The target is poly [ADP-ribose] polymerase from Rotaria sp. Silwood1.

Target sequence: MSQLHVLDQQTDEFRNVASYFTDNRCQIIRVERIENEMWHNIYKKEKKTIDERLYSNSTDRVLFHGCLRPASEEILQRGFDKRIIGIHGTDYGDGFYFSTDPMRSHMYALPDLSRWGERTMLVCHVITGKTCHAHSMIEPHGIQYDSVTDGSEIYVVSSNRQIIPNYRVTYKYIS

Starting minibinder sequence: MELQVFTDGIQAAIELPKGKAYVVLNPETGKVFVIYEEVLPSELTEEEKRLVEEGKRVVREEFAAQ

The two are predicted to dock like this:
Amino acid sequence: MSQLHVLDQQTDEFRNVASYFTDNRCQIIRVERIENEMWHNIYKKEKKTIDERLYSNSTDRVLFHGCLRPASEEILQRGFDKRIIGIHGTDYGDGFYFSTDPMRSHMYALPDLSRWGERTMLVCHVITGKTCHAHSMIEPHGIQYDSVTDGSEIYVVSSNRQIIPNYRVTYKYIS
Amino acid sequence: MELQVFTDGIQAAIELPKGKAYVVLNPETGKVFVIYEEVLPSELTEEEKRLVEEGKRVVREEFAAQ
């Protein structure tokens, strides 16, 4: 079960997370640290497997997932699962879509009008591993890819074992 | 369907029997995309798909009127 911890705005942890949001129109309302020992253990095991296959120790990265607030509640309860595959489209195949920049994911973080227009961004560690460019992680036989990218800004992974959500950021977009 | 205009997006909210579809236009790129709540795109009937396509036309018309 995930536990949420609201970060004090006076902490370095809060400031570090908030610093991902470089657009000054983003007003950070709240940062919640997501703690789940089972997800952490699953992620570590998957990371070890992929790192060993690729002879590397840096196959993951911090990526962002903008979503509706109800979707974030489902993710906090059940993790990333197939019920959310395709909710951000399928331009680069089926899977879980992430960006390298919160502002690239911002368009998926639609305002929750029942909550004063608040928007939701998940900050995640994602094992991108061996990445292919293009349309699907189901590509030529004999090559296993762990993620698909558009070349610069978007990563798609197919397994929830590749993802651990670390923070939920609640923000407003003020024009 | 219900249209909402923000500085960073034009969106049409479509009520579906099992959930919602949000058709969104990004005014910086002109691209239109759809976000689904409690329904998957693979679960849509042909009539529901037509509603989503109508939503795309609506947000594009609103953008063109800006």
């Amino acid at each position: 079960m995930s536990q949420l911890h609201v970060l004090d705005q006076q902490t370095d942890e809060f400031r570090n997370v908030a610093s991902y949001f470089t657009d000054n129109r983003c007003q950070i309302i709240r940062v919640e640290r997501i703690e789940n020992e089972m997800w952490h253990n699953i992620y570590k095991k998957e990371k070890k497997t992929i790192d060993e296959r690729l002879y590397s120790n840096s196959t993951d990265r911090v990526l962002f997932h903008g979503c509706l607030r109800p979707a974030s509640e489902e993710i906090l309860q059940r993790g990333f699962d197939k019920r959310i595959i395709g909710i951000h489209g399928t331009d680069y195949g089926d899977g879980f879509y992430f960006s390298t920049d919160p502002m690239r994911s911002h368009m998926y973080a639609l305002p929750d009008l029942s909550r004063w227009g608040e928007r939701t961004m998940l900050v995640c560690h994602v094992i991108t591993g061996k990445t292919c460019h293009a349309h699907s992680m189901i590509e030529p036989h004999g090559i296993q890819y762990d993620s698909v990218t558009d070349g610069s800004e978007i990563y798609v992974v197919s397994s929830n074992r590749q993802i651990i959500p670390n923070y939920r950021v609640t923000y407003k977009y003020i024009s | 369907m219900e249209l909402q205009v923000f500085t960073d997006g034009i969106q049409a909210a479509i009520e579906l029997p099992k959930g919602k579809a949000y058709v969104v236009l990004n005014p910086e790129t002109g691209k239109v995309f759809v976000i689904y709540e409690e329904v998957l795109p693979s679960e849509l009937t042909e009539e529901e798909k037509r509603l989503v396509e109508e939503g795309k036309r609506v947000v594009r018309e609103e953008f063109a009127a800006q």

All structures and binding changes here are computational predictions rather than measurements.

The binder mutations V34M and P41Q are predicted to have no real effect on binding. Strand position 34 only grazes the target near I87 with either side chain, and loop position 41 picks up just a glancing contact with target T90. The starting design remains the running best.

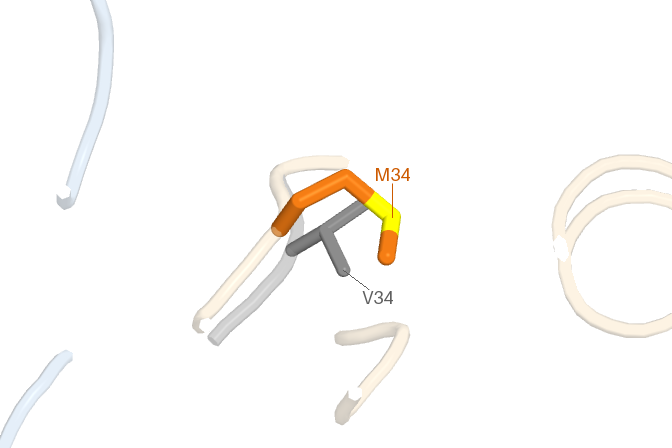
Binder V34M, with no target residue near enough to draw; close-ups show old side chains in gray, new ones in orange and target residues in blue. In every panel, a dashed line is a polar contact in that particular model; only those that persist from model to model count as bonds in the text.

After D8N and F33I, the binder likely binds far more loosely. In the running best, D8 forms a salt bridge with target R119, hydrogen-bonds to H106 and rests against Y173, while binder F33 covers target M107 and Y108. The variant has no reliable pose, so the lost charge and the lost ring are both only suspects.

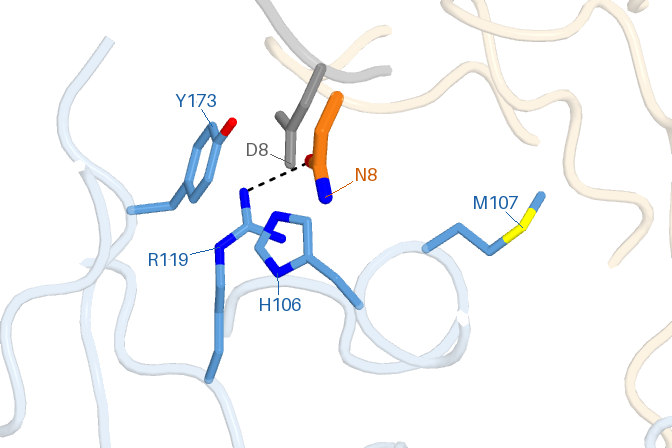
Binder D8N with target H106, M107, R119 and Y173.

In terms of predicted binding, D8S with V24A is a large step backward from the running best. Serine cannot keep the salt bridge to target R119, and alanine shortens a side chain that meets target L110. Either could matter, but the variant cannot be placed with confidence.

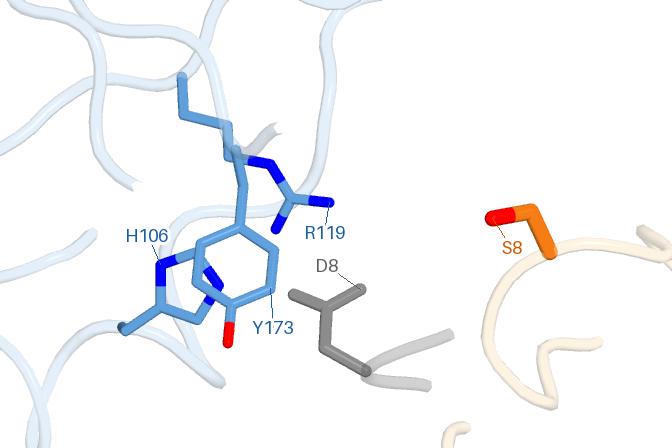
Binder D8S, laid onto the earlier design's pose, with target H106, R119 and Y173.

Q4Y with F6D, compared with the running best, is predicted to reduce affinity sharply. Both original residues lie against target L113, and binder F6 also meets target P111. The new pose is uncertain, though a carboxylate is plausibly a poor partner for this nonpolar patch.

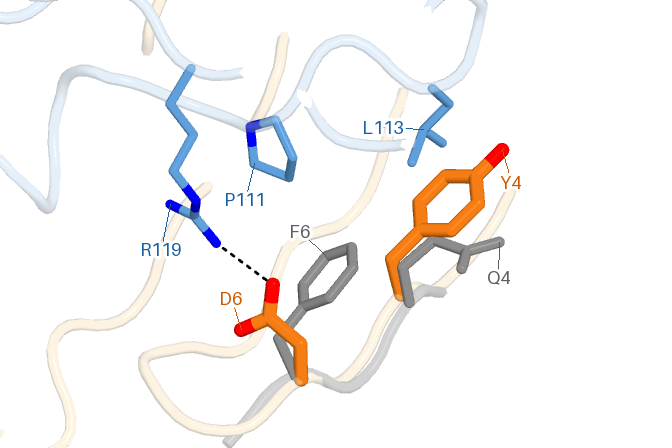
Binder Q4Y and F6D with target P111, L113 and R119.

With V34I and L40F in place, the binder is expected to underperform the running best. Both positions are peripheral, with V34 skimming target I87 and G89, and binder L40 skimming target K82, R83 and I85. No dependable pose emerges, and the contacts do not explain the loss.

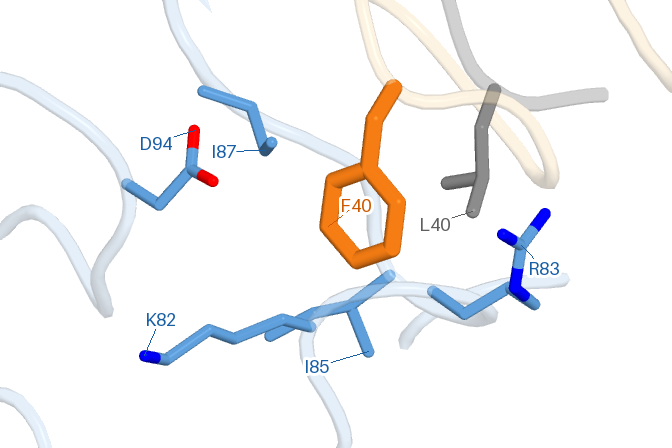
Binder L40F with target K82, R83, I85, I87 and D94.

The computed outcome of E37Y and E38H is a large gain in binding. Binder E37 meets only target L68, and binder E38 has no steady partner. The new tyrosine spreads across target L68, A71, E74 and I84 and hydrogen-bonds to E74. The histidine lies against target E74 and I84 and also hydrogen-bonds to E74. Backbone hydrogen bonds appear too, joining binder H38 to target R83 and binder Y36 to target I87. Replacing acids with hydrogen-bonding rings probably suits a site that combines a glutamate with nonpolar side chains. Both mutations enter the running best.

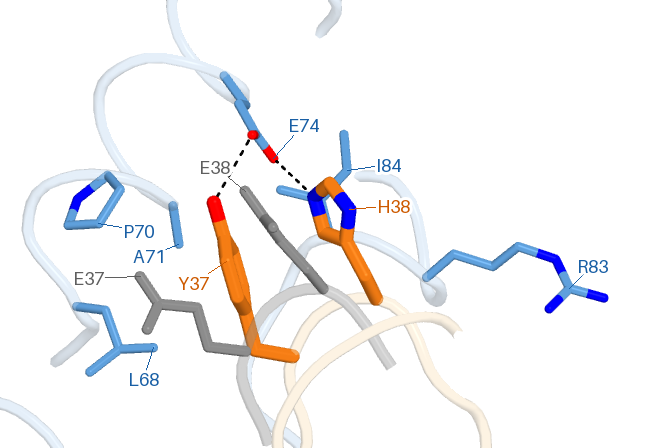
Binder E37Y and E38H with target L68, P70, A71, E74, R83 and I84.

I35L with Y37D greatly weakens modelled binding. Position 35 keeps target L110 but trades Y108 for G86. Aspartate at 37 loses the tyrosine's broad packing and its hydrogen bond to target E74, and the returning negative charge may add to the cost.

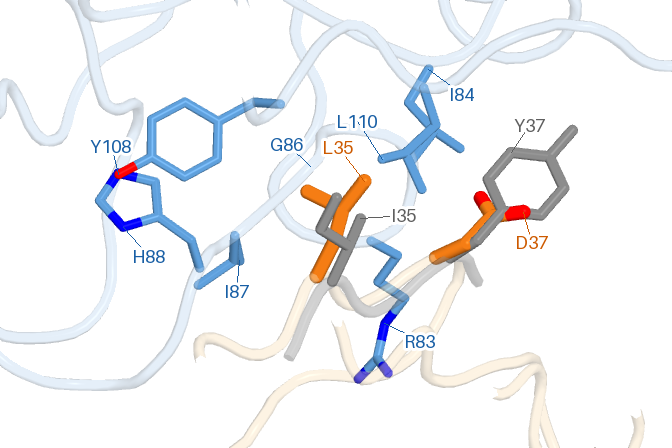
Binder I35L and Y37D with target R83, I84, G86, Y108 and L110.

After D8I and I35L, the binder likely binds much more loosely. Isoleucine at 8 touches target H106 but gives up the hydrogen bond there and the salt bridge to R119. Binder Y37 also loses its hold on target E74. Added packing, of binder L35 against target H88 and binder L40 against target I87, apparently cannot make up for the missing polar contacts.

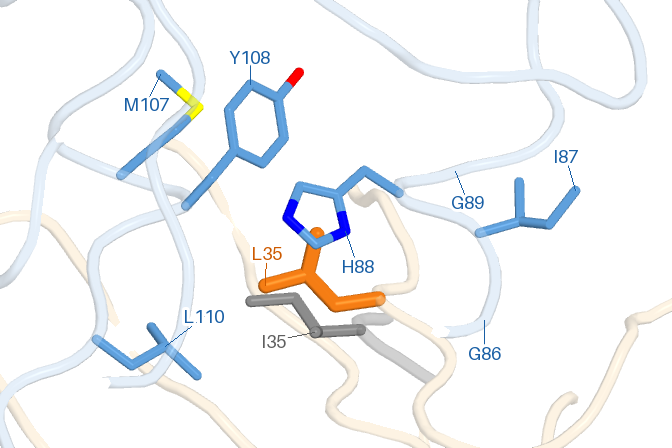
Binder I35L with target G86, I87, H88, Y108 and L110.

For predicted binding, D8G with Y36R is a major step back from the running best. Glycine leaves position 8 without a steady contact. Binder Y36 lies against target I87 and makes backbone hydrogen bonds with G86 and I87, whereas arginine only brushes that loop. Binder T7 gains contacts with target R119 and Y173, but binder F6 loses target L113. The damage may come from both sites.

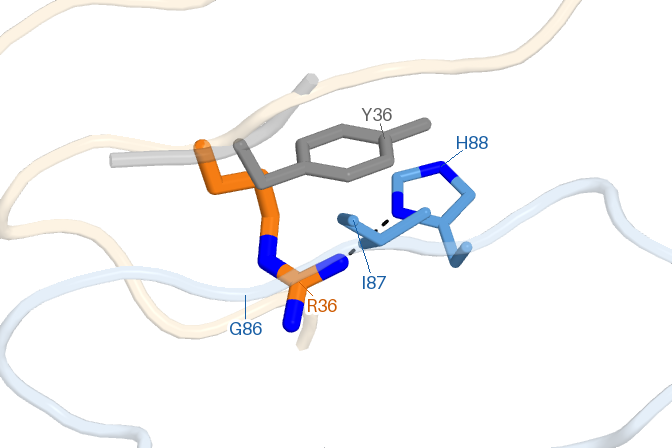
Binder Y36R with target G86, I87 and H88.

Relative to the running best, T7L with H38V is predicted to reduce affinity substantially. Leucine replaces a hydrogen bond to target S175 with simple packing. Valine keeps the backbone bond to target R83 but loses E74 and I84, and binder Y37 lets go of target E74 as well. This suggests that the histidine side chain helps hold its neighbor in place.

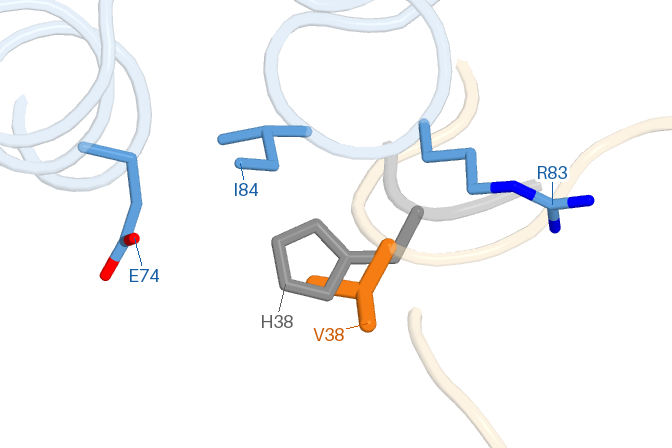
Binder H38V with target E74, R83 and I84.

With T7S and Y37E in place, the binder underperforms the running best in the predictions. Serine preserves the hydrogen bond to target S175, while glutamate retains only target L68 from the tyrosine's footprint. The missing ring is therefore the likelier cause.

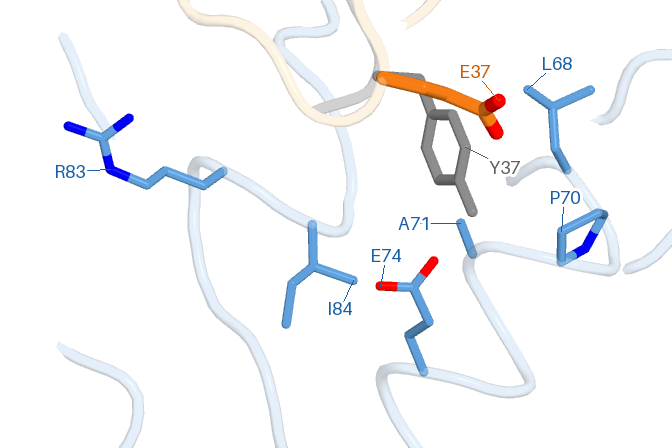
Binder Y37E with target L68, P70, A71, E74, R83 and I84.

The predicted outcome of Q11I and P41E is a gain in binding. Where glutamine hardly reaches target L110 and P111, isoleucine settles against both. Position 41 gives up its packing against target I87 and T90, while binder Y37 adds target P70. Better nonpolar coverage probably outweighs the lost proline contacts. Both mutations are carried forward.

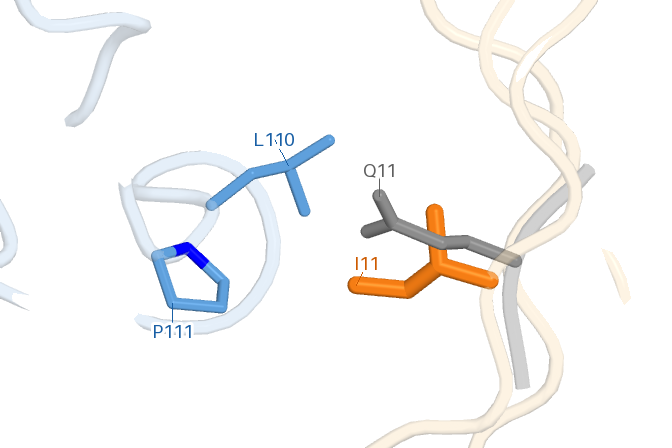
Binder Q11I with target L110 and P111.

T7P with Y37S is expected to weaken binding severely. Proline gains a contact with target S175, but serine only grazes target I84. Although it keeps a hydroxyl, serine seems too short to bond to target E74 or fill the space around L68, P70 and A71.

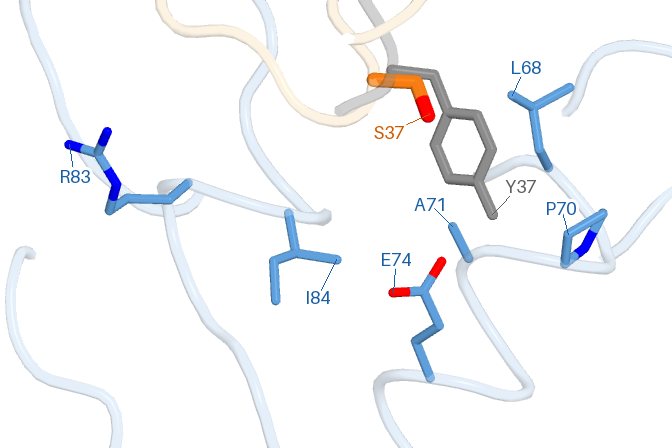
Binder Y37S with target L68, P70, A71, E74, R83 and I84.

After G9M and A65S, the binder likely binds tighter in the modelled complex. Glycine at 9 makes no steady contact, whereas methionine lies across target M107, L110 and P111. Helix position 65 has no lasting contact before or after, so the flexible, nonpolar methionine is the probable source of the gain. Both mutations join the running best.

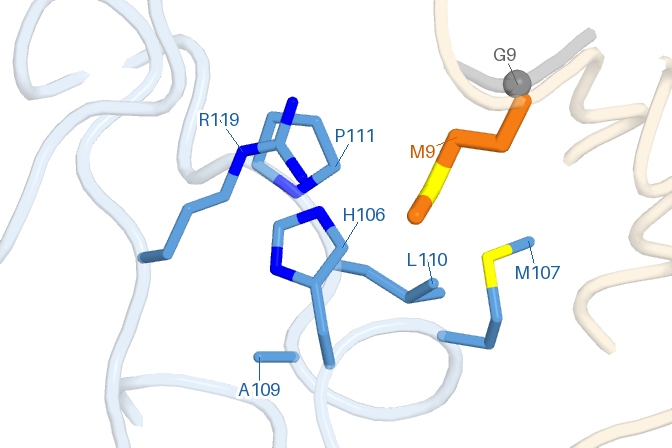
Binder G9M with target H106, M107, L110 and P111.

In terms of computed binding, E2K with F6I is a step backward from the running best. Position 2 loses only a faint contact with target L113. Isoleucine at 6 keeps target P111 but no longer reaches L113, and binder I11 slips off target L110. The phenylalanine ring seems better able to span this patch.

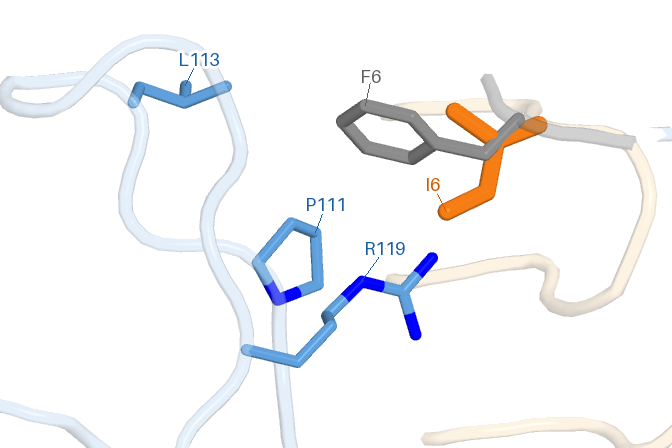
Binder F6I with target P111, L113 and R119.

V39D with E43D, compared with the running best, is predicted to lower affinity. Binder V39 loses a light touch on target R83, and binder E43 loses its salt bridge to the same arginine, perhaps because aspartate has the charge but not the reach. Elsewhere, binder Y37 gains target G86 but loses E74, and binder I11 loses target L110. Neither mutation is kept.

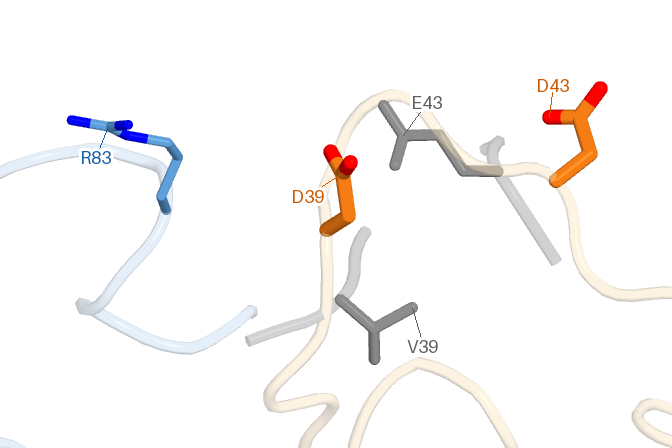
Binder V39D and E43D with target R83.

The best design overall carries G9M, Q11I, E37Y, E38H, P41E and A65S, and is predicted to bind far better than the start, with a confidently modelled interface.

Final sequence: MELQVFTDMIIAAIELPKGKAYVVLNPETGKVFVIYYHVLESELTEEEKRLVEEGKRVVREEFASQ

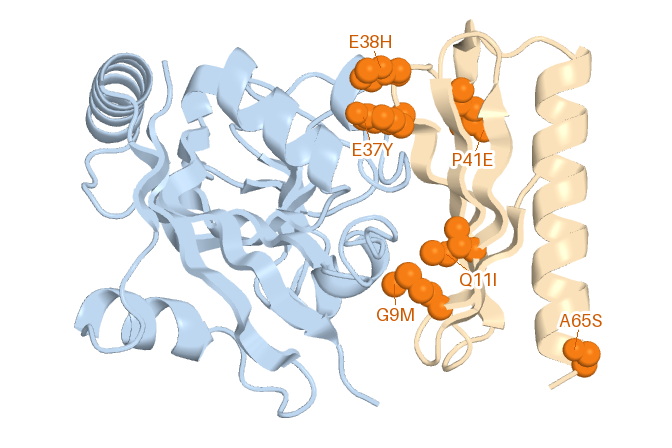
The final complex, with the target in pale blue, the binder in pale orange and side chains that differ from the start as orange spheres.

The predictions favor a binder that pairs nonpolar coverage with well-placed polar anchors, although every mutation comes with a partner, so individual roles are inferred. Around target E74 and I84, they favor rings that both pack and hydrogen-bond, namely binder Y37 and H38, supported by backbone bonds from binder positions 36 and 38. Along the target stretch from M107 to L113, they favor substantial nonpolar side chains, with binder M9 and I11 adding to F6, Y22, V24, F33 and I35. They also favor acids that reach the target's arginines: binder D8 for target R119, and binder E43 for target R83.

The changes to avoid, on these predictions, are small or acidic residues at binder position 37, valine at 38, removal of the charge at 8 and loss of the ring at 6. I35L, Y36R and E43D also appear only in variants predicted to bind worse.